# Shaping a minibinder against a Knr4/Smi1-like protein

The target was a Knr4/Smi1-like domain-containing protein from the fungal family Ajellomycetaceae, possibly a single domain of the full protein. Its binding site consisted mostly of loops, including the C-terminal tail, and mixed glutamates with hydrophobic side chains.

Target sequence: MPYADPMEAGPSNSDSNSTFSPNKEAIKADIEALRSAFASRCVDPPLGWPAIHAFESRYGIILPEPYRTFVAEVASGCRDGPPEYGLNTLSNCCNRDDPDMARLALPFPLTKKWLWEDSPEPPEGFPSSAIGQDGEADIFGRGCLDLGTEGCGMDWYLIITGQQRGQIWLLTGEGAVPFGELFESMKVQPGFAGWALHWAAGKELMGSDEEYSM

Starting minibinder, 93 residues: MKLYDRIKRLLEKSENALQKRKVLFIAYRYMRRKYPGNRYLDEAHEVIKKLAEIVAYSYPGSPEERERDFEENMEKLRKVVEKIEKLGAEEAQ

Predicted structure:
């Protein structure tokens, strides 16, 4: 039996860009750990909240926590890392494929790791709008900020927009992998705090085990 | 085990191009940190970058060309790594 089509009064707001920050205790704990971890490092001064709000207004996004508070109150970058060649300042986080950050508010297109050696076709559900005219999947230019490089074409990105918001991903010419998923044995806290604290503890960001140390 | 032999062994254990690229990165980082300012580091970096291109999924050569290019550049890597270690040992005296 067909039902009348109910007009659903669903909200259209995207929580990925919400200005509301409901877990202030967890954010505060992460920031205290980050502040302690970076106290002895060669950091760039924090930007302050007016600069963060201006950035967010310019690009139509809300930075994910705890990165947002970190760059506002603790440090805007760090020459020592993470990663190997330093933590980019917010003003230097533009993608090579989106230097004007025009697509920062568009969703990052992946929901799981993808190495095209394993599967040359984009994963199921990959948005057609992220595939170029010649069939190339565009994973470097949407919804993410370049936090810095390990070198050798291996760059760490903070996901700003989409289902993976707040995660840290390694983006490379071979594909894209969330922090902690390069090797199956790696167990990590996801997100900026987990990633930065892992580095600060002297642990390998790309998932070294004993067999891959020099 | 010598550093070159460790690098070669780790590359042989690697299951995909990204793991091989990681081995190459770790090798260069190790040398850069252990032997800062060593005059052979730039040469090692260029060889490592070439090896990263050769092991990439998208390398344009045939399988035979990839294997030949890899073997040639692994020999270059062996030589430059040995120069780095030899100079490093002399400076430690």
């Amino acid at each position: 039996m067909p039902y009348a089509d109910p007009m659903e009064a669903g909200p259209s707001n995207s929580d990925s860009n919400s200005t509301f920050s409901p877990n202030k205790e967890a954010i505060k704990a992460d920031i205290e750990a980050l502040r302690s971890a970076f106290a002895s490092r060669c950091v760039d001064p924090p930007l302050g909240w007016p600069a963060i709000h201006a950035f967010e207004s310019r690009y139509g996004i809300i930075l994910p926590e705890p990165y947002r508070t970190f760059v506002a109150e603790v440090a805007s970058g760090c020459r020592d890392g993470p990663p190997e060649y330093g933590l980019n300042t917010l003003s230097n986080c533009c993608n090579r494929d989106d230097p004007d950050m025009a697509r920062l508010a568009l969703p990052f297109p992946l929901t799981k790791k993808w190495l095209w050696e394993d599967s040359p076709e984009p994963p199921e559900g990959f948005p057609s709008s992220a595939i170029g005219q010649d069939g190339e999947a565009d994973i470097f230019g949407r919804g993410c900020l370049d936090l810095g490089t390990e070198g050798c074409g291996m760059d760490w990105y903070l996901i700003i927009t989409g289902q993976q918001r707040g995660q840290i991903w390694l983006l490379t010419g071979e594909g894209a992998v969330p922090f902690g998923e390069l090797f199956e044995s790696m167990k990590v806290q996801p997100g900026f705090a987990g990633w930065a604290l892992h580095w600060a503890a002297g642990k390998e960001l790309m998932g070294s085990d004993e067999e891959y140390s020099m | 085990m010598k550093l070159y032999d460790r690098i070669k062994r780790l590359l042989e254990k690697s299951e995909n191009a990204l793991q091989k690229r990681k081995v190459l990165f770790i090798a260069y980082r190790y040398m850069r940190r252990k032997y800062p300012g060593n005059r052979y580091l730039d040469e090692a970096h260029e060889v490592i970058k070439k090896l990263a291109e050769i092991v990439a999924y998208s390398y344009p050569g045939s399988p035979e060309e990839r294997e030949r290019d890899f073997e040639e550049n692994m020999e270059k890597l062996r030589k430059v790594v040995e120069k780095i270690e030899k100079l490093g040992a002399e400076e430690a005296q």

None of these binders was made or assayed; both the structures and the effects on binding were predicted.

The binder's helix 2 ran across the site, from target E117, E174 and L182 at one end to target E84 at the other. Helix 1 lay against the target's tail, around Y212 and M214. Each trial mutated the best binder so far, the incumbent, and was compared with it.

## A flanking loop and the central helix

Trial 1 changed S to R at position 58, and computed binding went up. The serine, in a binder loop, had made no lasting contact, whereas arginine reached target W116. Its long chain and flat guanidinium group probably suited the aromatic ring. R58 was carried forward.

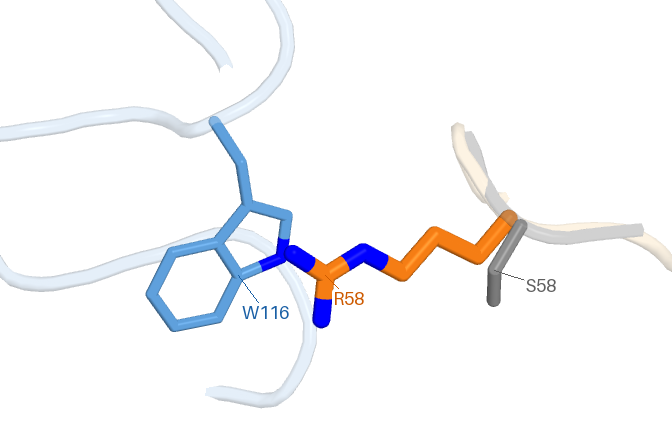
S to R at position 58 beside target W116, with the old side chain gray, the new one orange and the target residue blue. Only one of the repeated predictions is pictured each time, with dashes for its possible hydrogen bonds; only those that persist from model to model count as bonds in the text.

In trial 2, L to F at position 18 left computed binding about level. Leucine, near the start of helix 2, rested against target T172, E174 and L182. Phenylalanine also reached target L115, L170 and V177, but binder Q19 and K22 lost touch with target F183. Gains and losses may have cancelled, and leucine stayed.

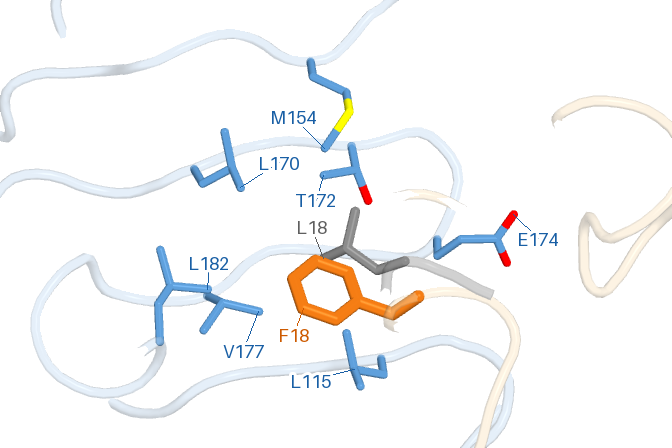
L to F at position 18 among target L115, L170, T172, E174, V177 and L182.

Trial 3 paired A to Y at position 27 with R to N at position 29, both in helix 2, and was computed to be unfavorable. Tyrosine kept alanine's contact with target M214, while binder I7, L10 and I26 lost theirs. Asparagine traded a salt bridge with target E204 for hydrogen bonds to target Y85 and the E150 backbone. Neither mutation could be blamed alone.

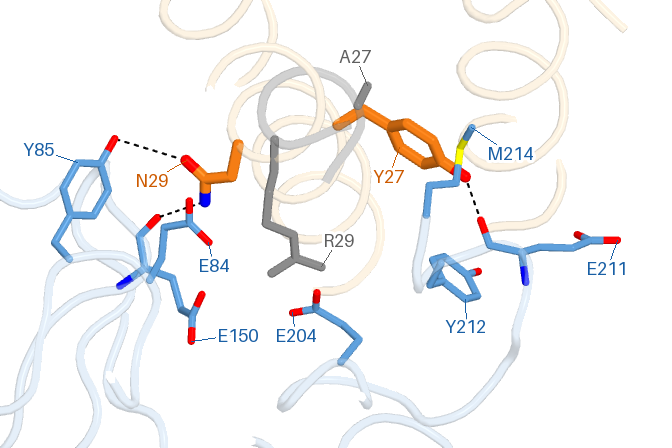
A to Y at position 27 and R to N at position 29, with target E84, Y85, E150, E204 and M214.

Computed binding fell sharply in trial 4, with L to K at position 18. Leucine had nestled against target T172, E174 and L182, but the variant could not be placed reliably. The cost of burying a charge in a largely nonpolar pocket was a plausible cause.

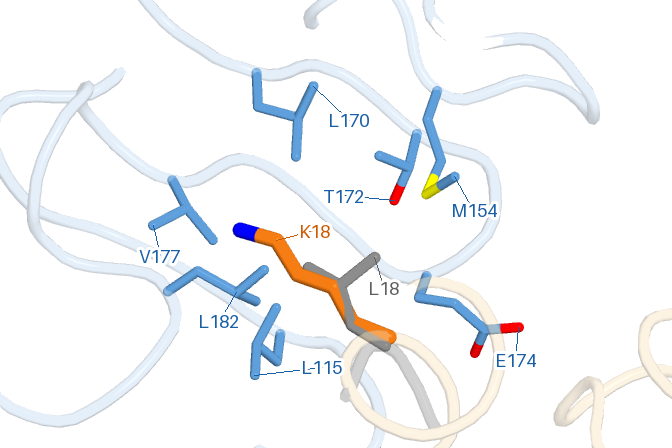
L to K at position 18, overlaid on the incumbent's pose, near target T172, E174 and L182.

Trial 5, A to S at position 17, was expected to hurt binding. At the start of helix 2, alanine touched target E174 and hydrogen-bonded through its backbone to target E117. Serine kept that bond and added hydrogen bonds to both glutamates. A hydroxyl must shed water to make such bonds, and here they may not have repaid the cost.

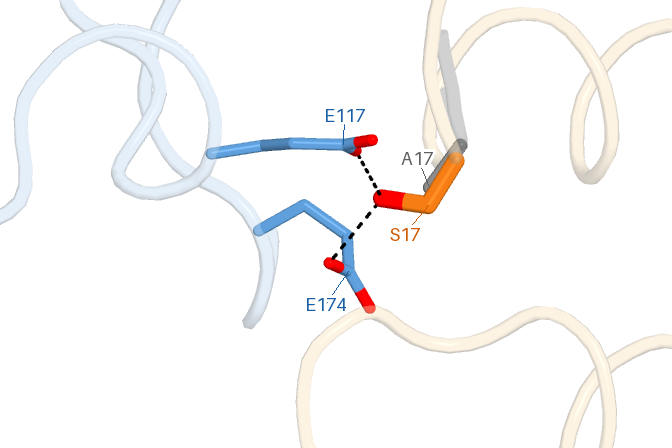
A to S at position 17 beside target E117 and E174.

## The target's tail and the surface around C152 and E174

Trial 6 combined L to Y at position 10 with R to P at position 32, and computed binding went down. In helix 1, tyrosine retained leucine's contacts with target Y212 and M214 and bonded to the target's S213 backbone, which binder R6 released. Proline removed a salt bridge to target E84 and may have strained helix 2, though the two mutations' effects were not separated.

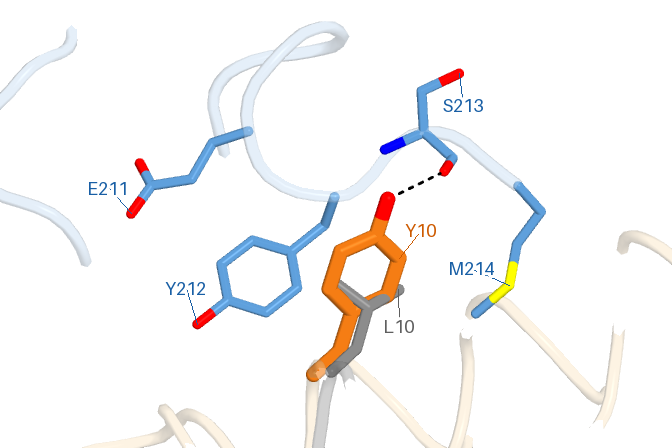
L to Y at position 10 against target E211, Y212, S213 and M214.

A to M at position 17, in trial 7, was computed to be unfavorable. Methionine preserved the backbone bond to target E117 and leaned on that residue, but both it and binder L18 lost contact with target E174. Together with the serine result, this suggested a snug spot best filled by a small nonpolar group.

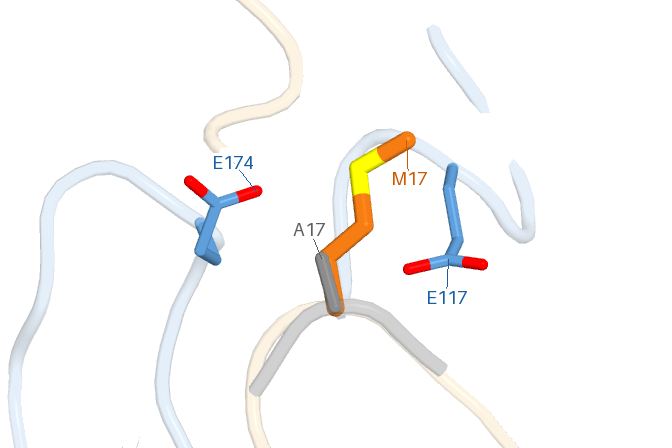
A to M at position 17 with target E117 and E174.

Trial 8 changed R to H at position 21, in helix 2, with little effect on computed binding. Arginine had formed a salt bridge with target E174, bonded to the target's C152 backbone and touched target M154. Histidine merely rested against E174, so arginine's interactions were perhaps worth less than they looked. The incumbent stood.

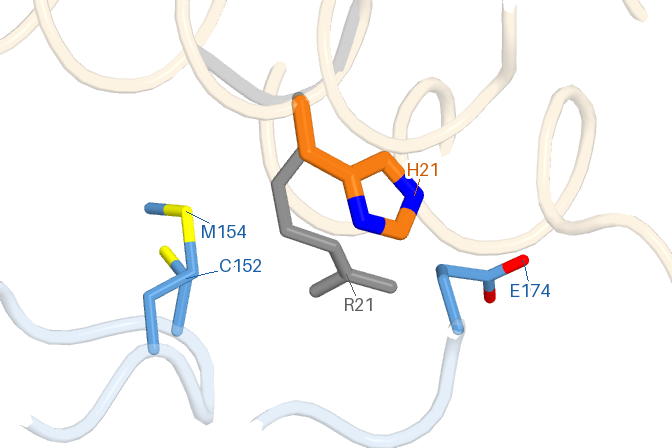
R to H at position 21 near target C152, M154 and E174.

In trial 9, I to K at position 7 and K to L at position 13 were together computed to be neutral. Position 7 gave up target M214 and only grazed target E211 and Y212, while position 13 lost its faint contact with that pair. This part of helix 1 seemed tolerant, but neither mutation was kept.

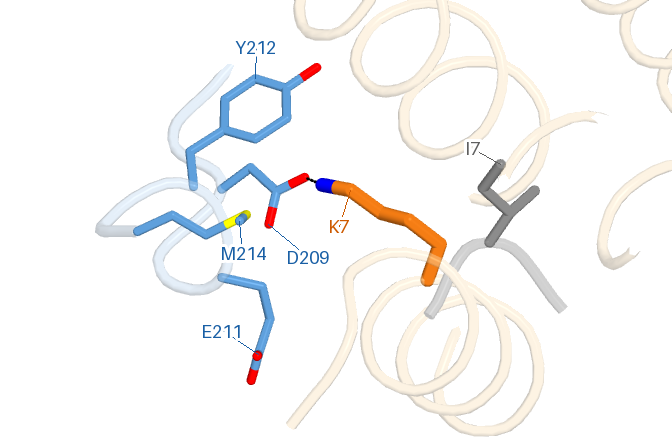
I to K at position 7 near target D209, E211, Y212 and M214.

Computed binding hardly moved in trial 10, with A to Y at position 52 in helix 3. Tyrosine settled against target C152, which alanine had only brushed, but binder F25 lost its own contact there. One contact apparently replaced another, and alanine remained.

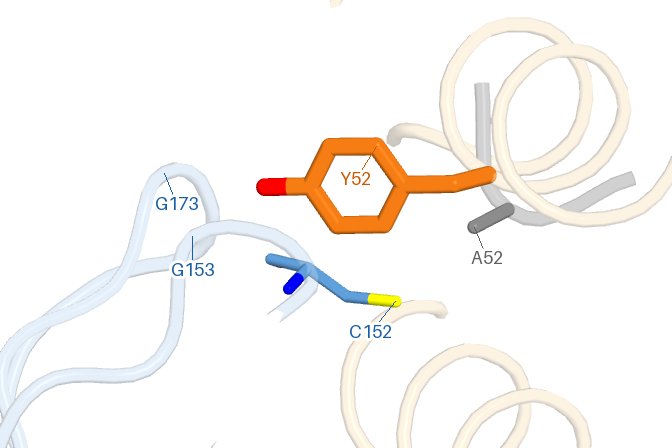
A to Y at position 52 beside target C152, G153 and G173.

Trial 11 joined R to Q at position 21 with R to P at position 29, and computed binding rose. Glutamine stayed against target M154, lost the bond to target C152 and replaced the salt bridge to target E174 with a hydrogen bond. Proline left target E84 and touched target E204 without arginine's salt bridge. Elsewhere, binder R6 gained a bond to the target's M214 backbone, and binder K49 reached C152. These contacts did not readily explain the gain, especially as proline usually destabilizes helices. Both mutations were carried forward, with neither credited alone.

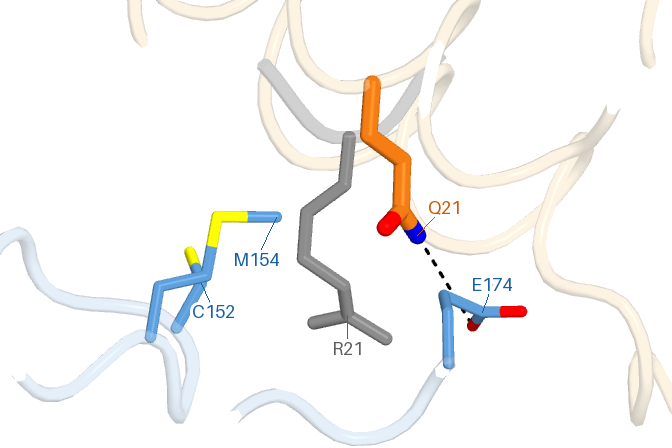
R to Q at position 21 with target C152, M154 and E174.

## Helix 2 and the loop leading into it

Trial 12, N to D at position 16, was expected to hurt binding badly. This loop asparagine had only skimmed target L115 and E117, yet the variant had no dependable bound arrangement. Aspartate has nearly the same shape, so repulsion from target E117 and D118, or loss of a structural role for the amide, may have been responsible.

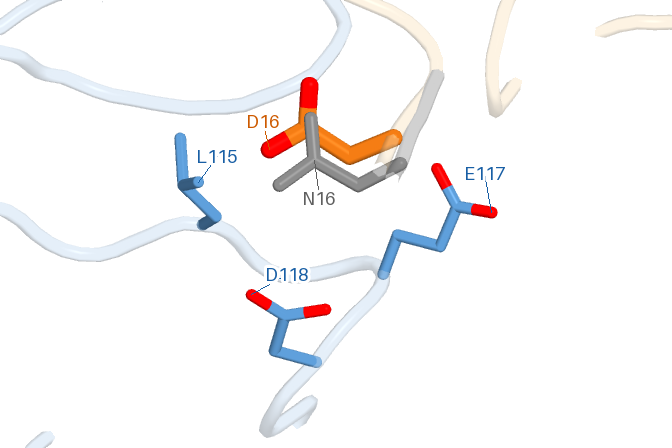
N to D at position 16 near target L115, E117 and D118.

With Y to L at position 30, trial 13 sent computed binding steeply down. In the incumbent, this helix 2 tyrosine lay against target D209, Y212 and S213 and hydrogen-bonded to the Y212 backbone. No trustworthy complex emerged with leucine, which lacks the ring and hydroxyl that probably helped hold the tail.

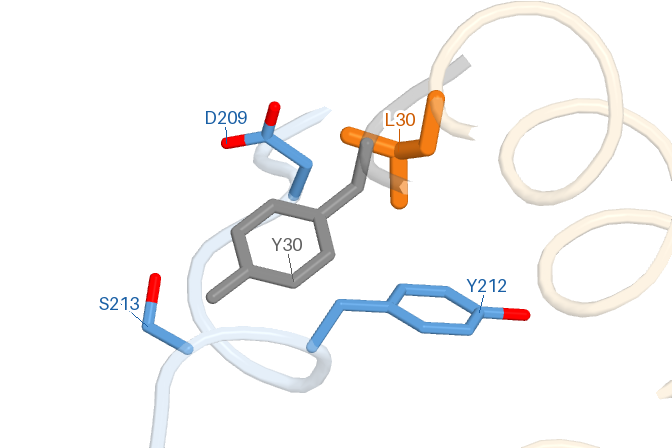
Y to L at position 30 beside target D209, Y212 and S213.

Trial 14 combined N to A at position 16 with L to I at position 18 and was computed to be strongly unfavorable. Asparagine had sat lightly by target L115 and E117, and leucine against target E174, V177 and L182. The variant's placement was too uncertain to reveal new contacts, and this trial alone could not divide the blame.

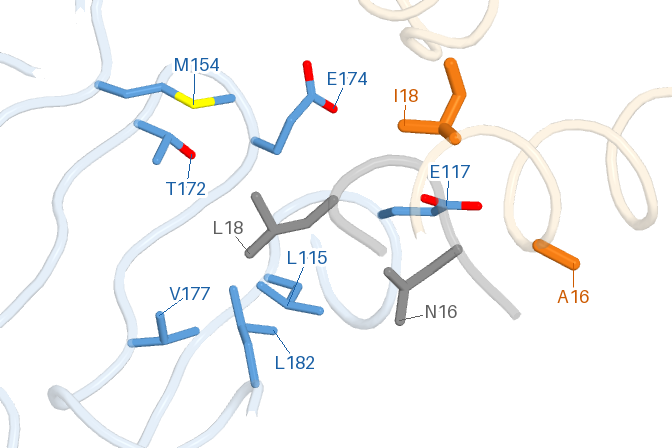
N to A at position 16 and L to I at position 18, overlaid on the incumbent's pose, with target L115, E117, E174 and L182.

In trial 15, K to A at position 22 was computed to be favorable. The helix 2 lysine had touched target L182 and M206 and bonded to the L182 backbone. Alanine sat against target F183 and M206, and binder V23 regained contact with target Y212. A small, helix-favoring residue probably suited these hydrophobic neighbors better than a long, charged one. A22 joined the incumbent.

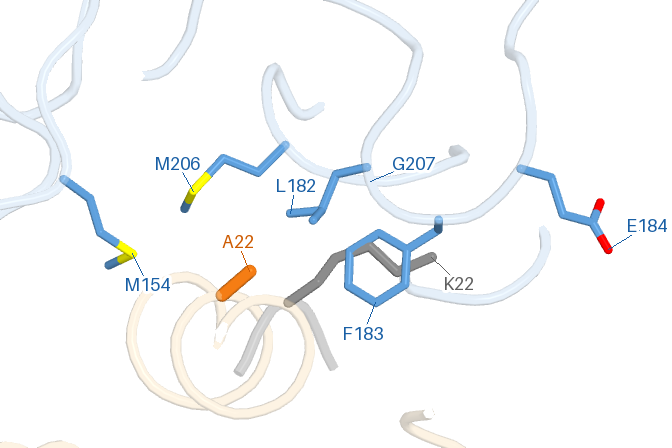
K to A at position 22 among target L182, F183 and M206.

Trial 16 paired L to I at position 18 with A to M at position 27, leaving computed binding essentially unchanged. Isoleucine matched leucine's contacts with target L115, T172, E174 and L182, while methionine lost alanine's contact with target M214 and scarcely reached target Y212. Neither was kept. Isoleucine's tolerance here pointed to position 16 as the trouble in trial 14, although the surrounding sequences differed.

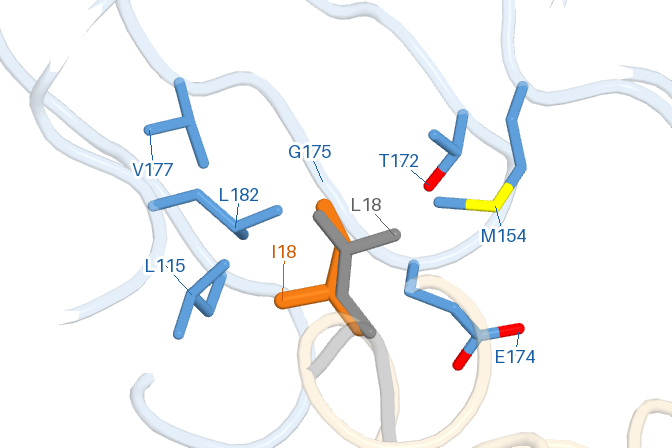
L to I at position 18 among target L115, T172, E174 and L182.

Trial 17 changed L to Y at position 18, and computed binding dropped far below the incumbent's. Tyrosine kept leucine's partners, added target L170, G175 and V177, and bonded to the L170 backbone, so the contacts alone did not explain the loss. Since phenylalanine had been tolerated in an earlier incumbent, the extra hydroxyl may have been too costly to bury or accommodate.

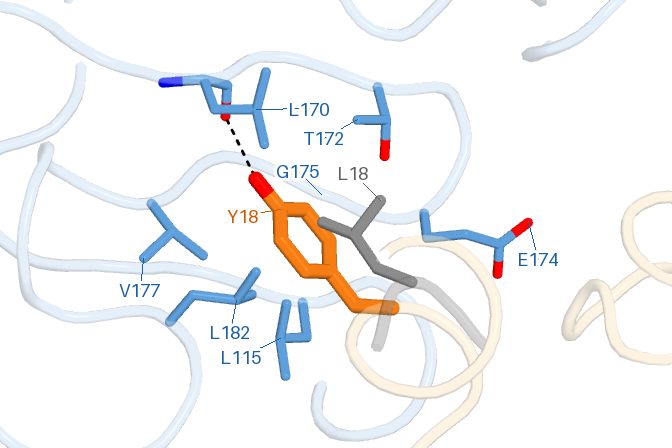
L to Y at position 18 among target L115, L170, G175, V177 and L182.

## The interface as a whole

The best design came from trial 15, and its predicted binding was far better than the starting binder's. It carried R to Q at position 21, K to A at position 22, R to P at position 29 and S to R at position 58.

Final sequence: MKLYDRIKRLLEKSENALQKQAVLFIAYPYMRRKYPGNRYLDEAHEVIKKLAEIVAYRYPGSPEERERDFEENMEKLRKVVEKIEKLGAEEAQ

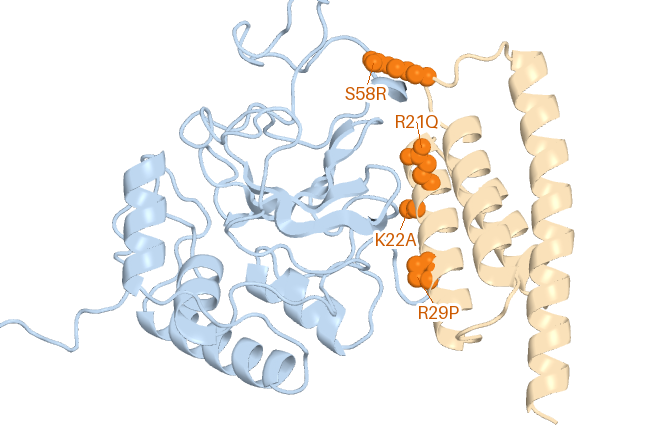
The final complex, with the target pale blue, the binder pale orange and the side chains that differ from the start as orange spheres.

The predictions favored an interface carried by binder helix 2. They preferred alanine at position 17 beside target E117 and E174, a nonpolar residue such as leucine at 18 against target L182, alanine at 22 by target F183 and M206, and tyrosine at 30 along the tail. In the binder's loops, they favored asparagine at 16 and arginine at 58, which lay on target W116 and, in the final complex, formed a salt bridge with target E136. Binder Q21 and P29 were supported only as a pair. Helix 1 covered target Y212 and M214 with hydrophobic side chains, while binder R32 and R33 paired with target E84.

The predictions disfavored lysine or tyrosine at 18, serine or methionine at 17, aspartate at 16 and leucine at 30. Despite the site's acidity, they did not reward positive charge everywhere, and a side chain's fit to its immediate surroundings appeared to matter more than extra contacts.